The target was a phage tail protein, or possibly one domain of it. Its binding site was a mostly helical surface, with exposed hydrophobic side chains set among polar ones and a short loop between helices.

The target sequence was: MKKNECTSLKTALLTPQPVVSEAVLLGTPVWLRRMTAAELIGHEEAMAAAQVEGDPRKASEISIQIIIDSLVQPDGTLIPVEDKPTAAELLAVHDNVVLLEAVGIVKRHAIGRLEDAEKN

The starting design, a 75-residue minibinder, was: SEEDRRTLARLKQIADDHGLKNPALLEGLDKLERGEAVTEAERKALKFFAAYVAIFDEELGEAFERIIERNEAAH

Backbone model:
Amino acid sequence: MKKNECTSLKTALLTPQPVVSEAVLLGTPVWLRRMTAAELIGHEEAMAAAQVEGDPRKASEISIQIIIDSLVQPDGTLIPVEDKPTAAELLAVHDNVVLLEAVGIVKRHAIGRLEDAEKN
Amino acid sequence: SEEDRRTLARLKQIADDHGLKNPALLEGLDKLERGEAVTEAERKALKFFAAYVAIFDEELGEAFERIIERNEAAH
């Protein structure tokens, strides 16, 4: 097994260090990653489409999906799909404001709001 | 009313937190806060958002619908 891996500049730029943080969502401690730019663009496009279609249920599932997609194991590795709820399952069992708050918490972490990061 | 102003402020925060960036929604919320008439496009965006909010919080969604209806009746 080689101890040192010489990677190209291209590989180095395509292998970013993960940003993982702990949060409490829906009363449960979890670990969150940040979404890639491509994932954020896809999420925003899906939300815009749901608004144009006039489909608030679809919009709510898209909002909840950001929580699910941001969940990782403590070491930053992905959680198997079968070990996570679906957006529809979360909506079916939670009928209170904690989902509203959870989406906000994850958005602030997963998206990495630039205005907050420029506080200096 | 002060209750309506608190409700609208909360709704504006939810729109921001949930990434709802529709200009018609955002202007509609501002107009409701100022007591101004909303356009048809703004009314559609507000009704969509009320239904969206009601999925998470039925009581808040109903309060929002009442604000929209009072604005419509006044204009």
């Amino acid at each position: 097994m080689k101890k040192n891996e010489c990677t190209s500049l291209k590989t180095a730029l395509l292998t970013p260090q993960p940003v993982v943080s702990e949060a409490v969502l829906l009363g449960t401690p979890v670990w969150l990653r940040r979404m890639t730019a491509a994932e954020l663009i896809g999420h925003e496009e899906a939300m815009a489409a749901a608004q144009v279609e006039g489909d608030p249920r679809k919009a709510s599932e898209i909002s909840i999906q950001i929580i699910i997609d941001s969940l990782v194991q403590p070491d930053g590795t992905l959680i198997p799909v079968e070990d996570k709820p679906t957006a529809a399952e979360l909506l079916a069992v939670h009928d209170n404001v904690v989902l509203l708050e959870a989406v906000g918490i994850v958005k602030r972490h997963a998206i990495g709001r630039l205005e907050d990061a420029e506080k200096n | 009313s002060e209750e309506d102003r608190r409700t609208l402020a909360r709704l504006k925060q939810i729109a921001d937190d949930h990434g709802l960036k529709n200009p018609a929604l955002l202007e509609g919320l501002d107009k409701l806060e100022r007591g101004e008439a909303v356009t048809e496009a703004e009314r559609k965006a507000l009704k969509f958002f009320a239904a969206y909010v009601a999925i998470f919080d039925e009581e808040l969604g109903e309060a929002f619908e009442r604000i929209i209806e009072r604005n419509e009746a006044a204009h």

All structures and binding changes described here were computed, not measured.

The binder's first helix lay against target Leu100 and Val103, the following loop reached Glu44, Met47 and Gln51, and its third helix covered the region from target Ala50 to Ile64. Each trial modified the parent, meaning the best design up to that point.

Trial 1 changed leucine 20 to phenylalanine and phenylalanine 48 to tyrosine. Leu20, in the binder's loop, had touched target Met47 and Gln51, while Phe48, in the third helix, had rested on target Ala50, Gln51 and Gly54 through Pro56. Predicted binding surpassed that of the parent, and both changes were kept. Phe20 retained the Met47 contact, Tyr48 added a hydrogen bond to the Gln51 backbone, and the backbone of binder Ile55 gained one to target Asn96. A hydroxyl may have suited the exposed backbone there, though neither change was tested alone.

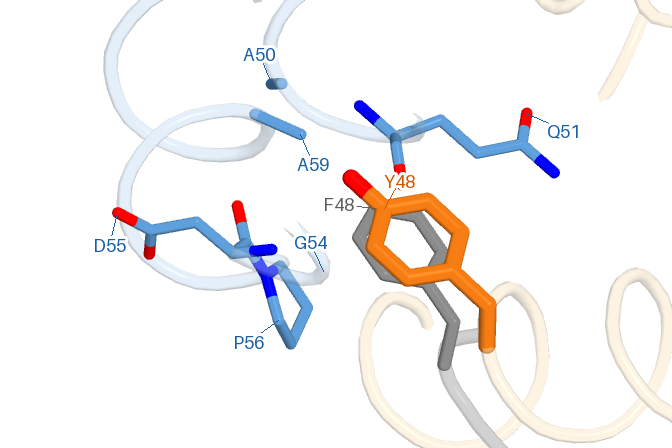
Phenylalanine 48 (gray) to tyrosine (orange), with target residues including Gln51, Asp55 and Pro56 in blue. In every panel, a dashed line is a polar contact in that particular model; the discussion ignores those that don't recur across predictions.

Trial 2 changed isoleucine 14 to threonine and phenylalanine 56 to tyrosine. Ile14, in the first helix, had touched target Leu100, and Phe56, in the third, had nestled among target Ser60, Ile64, Asn96, Leu99 and Leu100. Modelled affinity worsened, so the parent stayed. Both new residues kept those neighbours, and Tyr56 added hydrogen bonds to Ser60 and Asn96. These may not have repaid the cost of stripping water from hydroxyls in a largely oily patch.

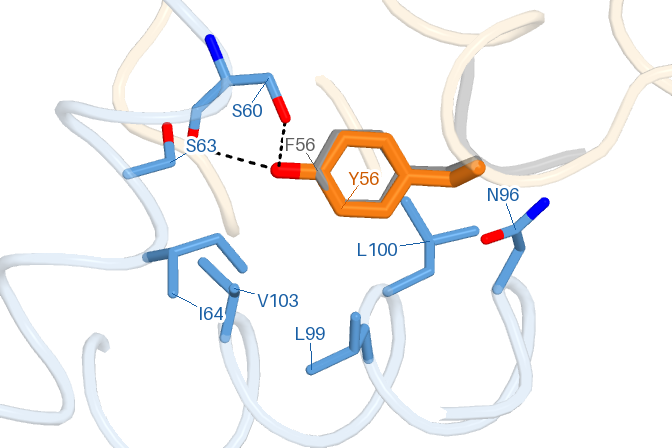
Phenylalanine 56 to tyrosine, among target Ser60, Ile64, Asn96 and Leu100.

Trial 3 changed aspartate 17 to glutamine, replacing a first-helix residue that formed a salt bridge with target Arg108. This made predicted binding weaker and was dropped. Gln17 only grazed target Gly104 and Lys107, so the charge pair had apparently been lost for little return.

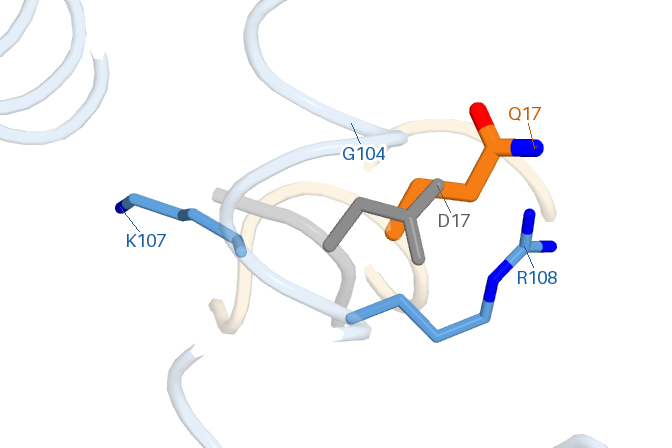
Aspartate 17 to glutamine, near target Gly104, Lys107 and Arg108.

Trial 4 changed asparagine 22 to valine, alanine 45 to serine and isoleucine 55 to glutamine. The loop's Asn22 had hydrogen-bonded to target Gln51, which Ala45 brushed from the third helix, and Ile55 had lain on target Pro56, Arg57 and Ser60. Computed engagement of the target waned sharply, and the parent stood. The variant could not be placed reliably. Losing a hydrogen bond or making a hydrophobic contact polar could each have contributed.

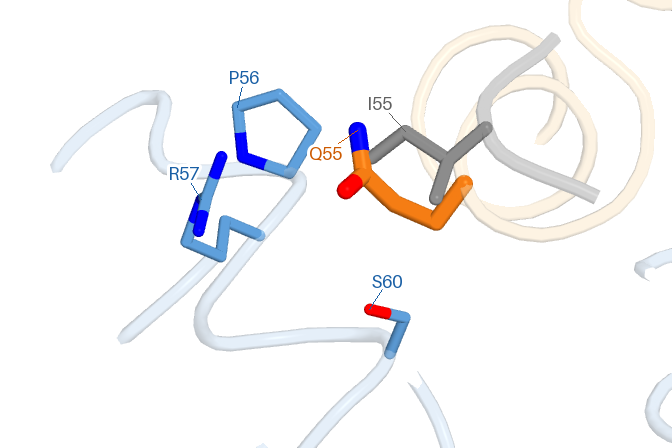
Isoleucine 55 to glutamine, beside target Pro56, Arg57 and Ser60.

Trial 5 changed alanine 51 to phenylalanine and phenylalanine 56 to aspartate. Binder Ala51 had sat against target Pro56, and binder Phe56 against the Ile64 and Leu100 patch. Predicted binding trailed far behind the parent's, and the pair was discarded. No dependable structure emerged, but crowding at the proline and burial of a charge were both plausible causes.

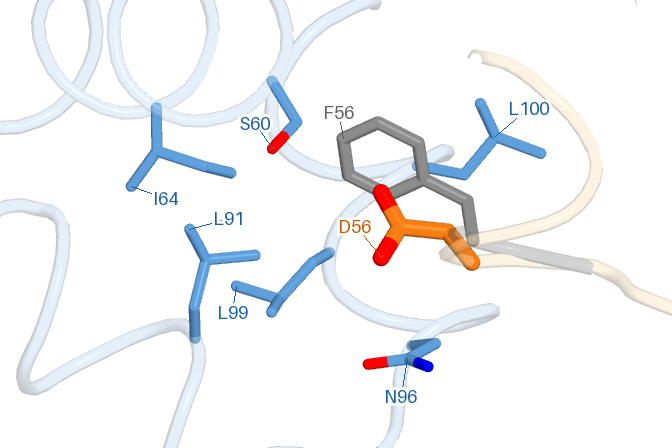
Phenylalanine 56 to aspartate, overlaid on the parent's pose near target Ile64, Leu99 and Leu100.

Trial 6 changed lysine 21 to glutamate, asparagine 22 to glutamate and phenylalanine 56 to leucine. Lys21 had formed a salt bridge with target Glu44, Asn22 had bonded to target Gln51, and Phe56 had filled the hydrophobic patch. Expected affinity worsened greatly, and none was kept. The binding arrangement was uncertain, though an acidic loop could have repelled Glu44, and leucine offered less surface than the ring.

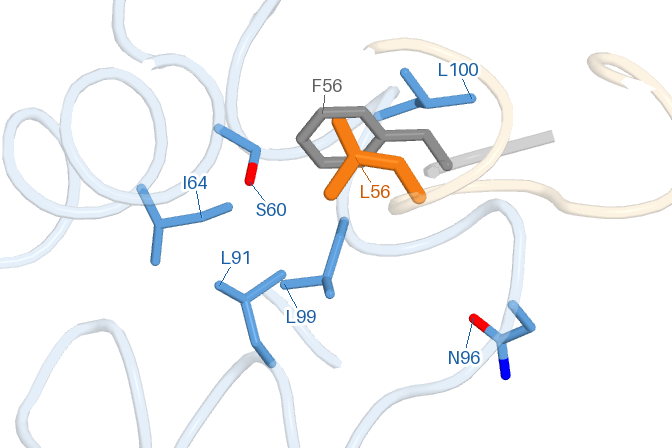
Phenylalanine 56 to leucine, among target Ile64, Leu91, Leu99 and Leu100.

Trial 7 changed phenylalanine 20 to glutamine, alanine 45 to valine and alanine 51 to glutamine. The old residues had respectively leaned on target Met47, brushed Gln51 and touched Pro56. The combination made modelled binding weaker and was set aside. Each replacement kept its partner, but binder Tyr48 lost its hydrogen bond to the target Gln51 backbone. Polar amides were probably poorer matches for methionine and proline.

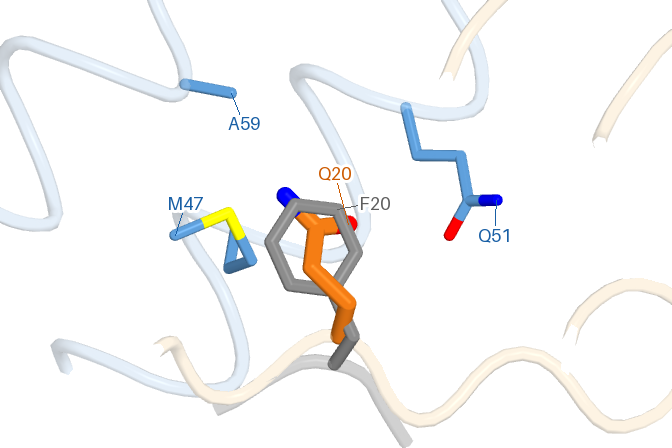
Phenylalanine 20 to glutamine, near target Met47, Gln51 and Ala59.

Trial 8 changed arginine 10 to leucine and histidine 18 to alanine in the first helix. Arg10 had scarcely reached target Leu100 and Glu101, whereas His18 had pressed on Leu100 and Val103 and bonded to the Leu100 backbone. Predicted engagement fell steeply, leaving the parent in place. No trustworthy complex was obtained, but alanine may have left a gap where histidine had been.

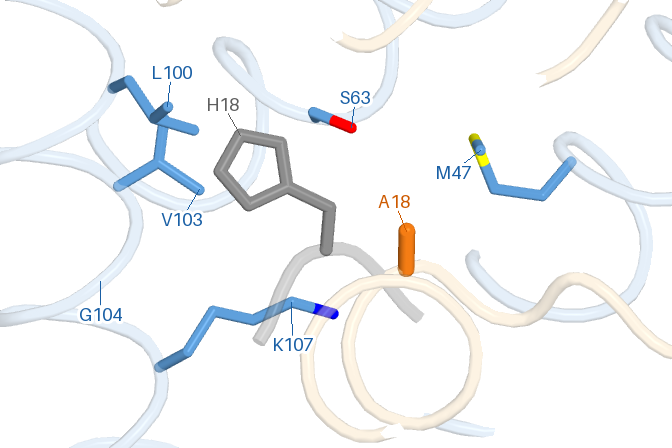
Histidine 18 to alanine, near target Ser63, Leu100 and Val103.

Trial 9 changed isoleucine 14 to phenylalanine, histidine 18 to methionine and asparagine 22 to aspartate. Ile14 and His18 had shared target Leu100, His18 had also touched Val103, and Asn22 had bonded to target Gln51. Computed binding exceeded the parent's, and all three were carried forward. Phe14 and Met18 covered the same hydrophobic residues, and Asp22 still bonded to Gln51. The histidine's hydrogen bond disappeared, as did binder Asp17's salt bridge and contacts with target Val97. Better nonpolar packing may have outweighed those losses, though no single change could be credited.

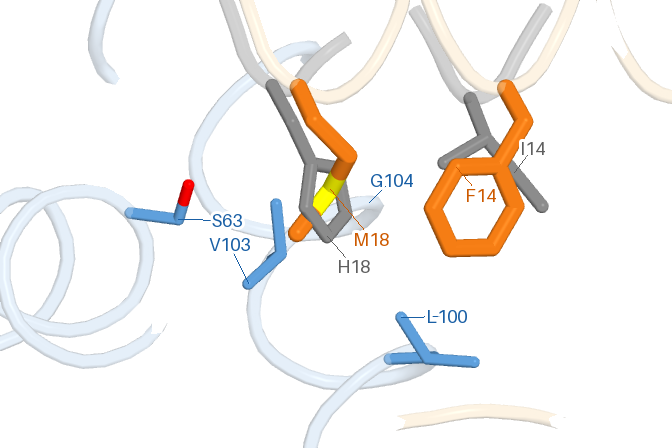
Histidine 18 to methionine and isoleucine 14 to phenylalanine, beside target Leu100 and Val103.

Trial 10 changed phenylalanine 20 to tyrosine and isoleucine 55 to tryptophan. Phe20 had touched target Met47, and Ile55 target Pro56, Arg57 and Ser60. Predicted affinity dropped greatly, so neither was retained. The variant had no well-defined placement, perhaps because tryptophan was too bulky or the hydroxyl sat badly against methionine.

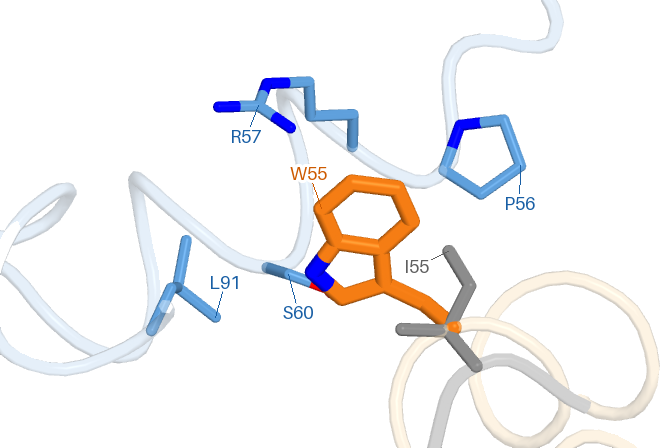
Isoleucine 55 to tryptophan, near target Pro56, Arg57, Ser60 and Leu91.

Trial 11 changed methionine 18 to leucine and isoleucine 55 to leucine. Met18 had rested on target Leu100 and Val103, and Ile55 on the surface around target Pro56. These changes made expected binding much weaker and were dropped. There were no reliable contacts to inspect, but since both swaps preserved hydrophobicity, shape probably mattered at one position or both.

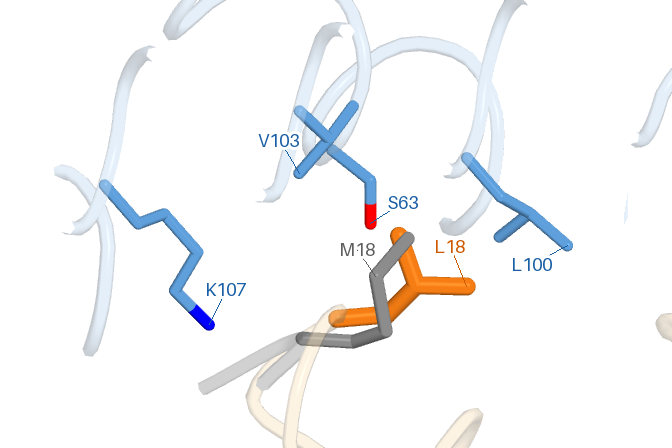
Methionine 18 to leucine, near target Ser63, Leu100 and Val103.

Trial 12 changed aspartate 17 to serine and aspartate 22 to histidine. Asp17 by then only skimmed target Val103 and Lys107, while Asp22 bonded to target Gln51. Modelled engagement waned markedly, and the parent remained. Ser17 still grazed Lys107 and His22 still bonded to Gln51, so the contacts did not explain so large a loss.

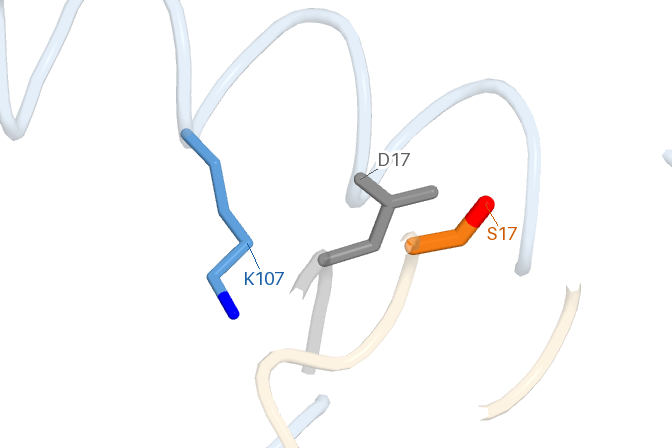
Aspartate 17 to serine, beside target Lys107.

Trial 13 changed glutamate 65 to glutamine, at a fourth-helix position with no lasting target contact. Predicted binding resembled that of the parent, which was retained. Gln65 also stayed clear of the target, suggesting that this charge mattered little.

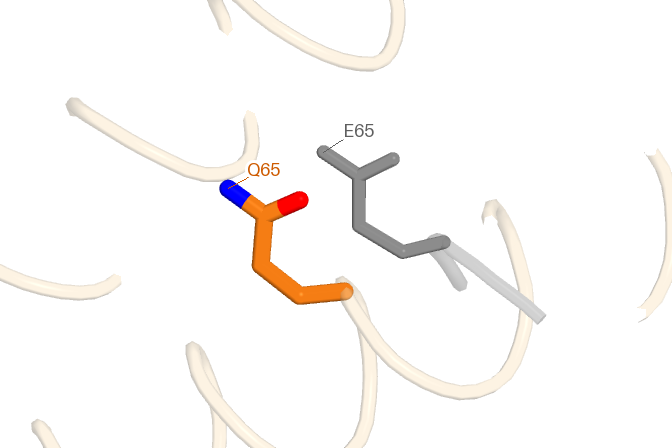
Glutamate 65 to glutamine, with no target residue close enough to show.

Trial 14 changed methionine 18 to histidine and tyrosine 48 to phenylalanine, restoring two starting residues. Met18 had covered target Leu100 and Val103, and Tyr48 the target loop around Gly54 and Asp55. Computed affinity worsened severely, and the reversals were discarded. No convincing arrangement was found. At least one of Met18 and Tyr48 appeared important in this parent.

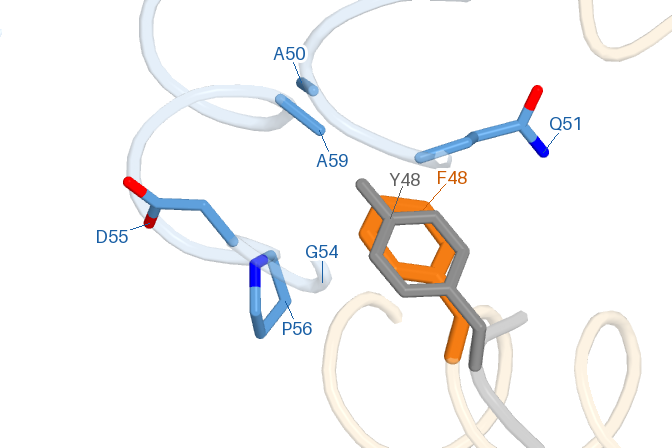
Tyrosine 48 to phenylalanine, beside target Gln51, Gly54, Asp55 and Pro56.

Trial 15 changed aspartate 17 to glutamine in a parent whose Asp17 lightly touched target Val103 and Lys107. This made predicted binding stronger and was kept. Gln17 hydrogen-bonded to the target Leu100 backbone, and its own backbone bonded to Lys107. The same change had hurt in trial 3, probably because it then cost a salt bridge. With that bridge already gone, the longer, neutral side chain had little to lose.

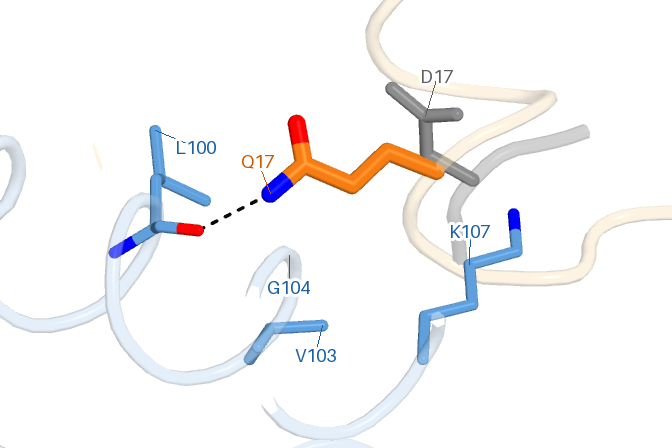
Aspartate 17 to glutamine, near target Leu100, Val103 and Lys107.

Trial 16 changed glutamate 65 to glutamine and alanine 74 to arginine, both in the fourth helix and without persistent target contacts. Modelled engagement was essentially unchanged, and neither was adopted. The replacements likewise found no partner, which probably explained the indifference.

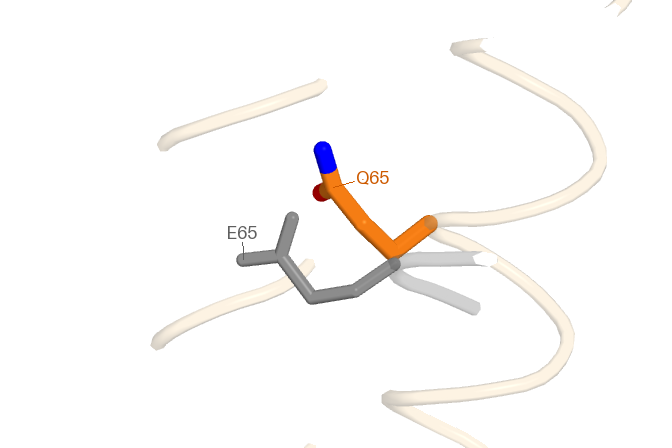
Glutamate 65 to glutamine, with no target residue within drawing range.

Trial 17 changed alanine 50 to arginine in the binder's third helix and glycine 61 to alanine in its fourth. Neither old residue had consistently touched the target. Predicted binding surpassed the parent's, and both were kept. The new residues also stayed off the interface, but binder Met18 gained contact with target Ser63, and Tyr48 bonded to the target Asp55 backbone. Alanine favors helices more than glycine does, so an indirect effect on the fold was possible, though unproven.

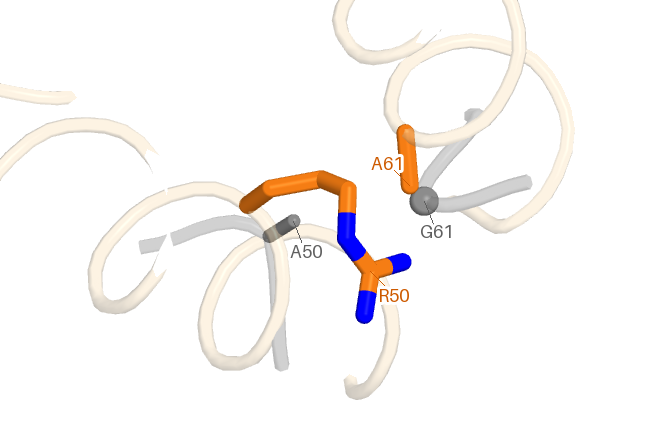
Alanine 50 to arginine and glycine 61 to alanine, with no target residue near enough to draw.

That variant was the best overall, with a confidently modelled interface and predicted binding far stronger than at the start. Its sequence was: SEEDRRTLARLKQFADQMGFKDPALLEGLDKLERGEAVTEAERKALKYFRAYVAIFDEELAEAFERIIERNEAAH

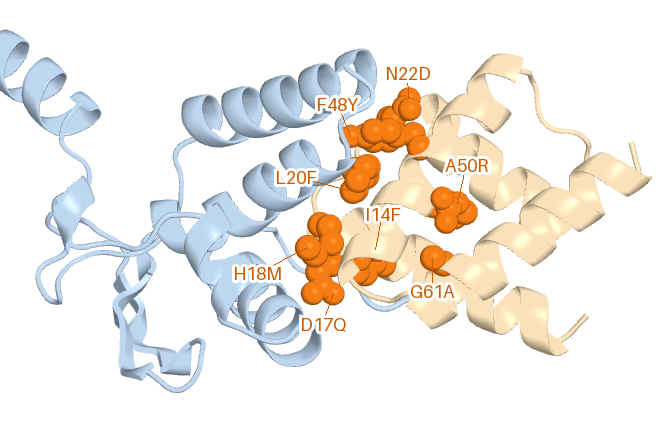
The final complex, with the target in pale blue, the binder in pale orange and side chains that differ from the start as orange spheres.

Taken together, the predictions favored closely fitted hydrophobic contacts: binder Phe14 and Met18 on target Leu100, Phe20 on Met47, a small Ala51 and a branched Ile55 on Pro56, and Phe56 against Ile64, Leu91 and Leu100. Around these they favored hydrogen bonds, from binder Gln17 to the target Leu100 backbone once the salt bridge was gone, Asp22 to Gln51, and Tyr48 to the Asp55 backbone. Binder Lys21 stayed beside target Glu44, and Tyr52, never varied, bonded to Ser63.

The predictions disfavored variants that put polar groups on the hydrophobic patches, shrank position 18, placed a glutamate opposite target Glu44, or replaced binder Ile55 or Phe56, even conservatively. Most of those changes came in groups, so each warning was an inference from combined effects.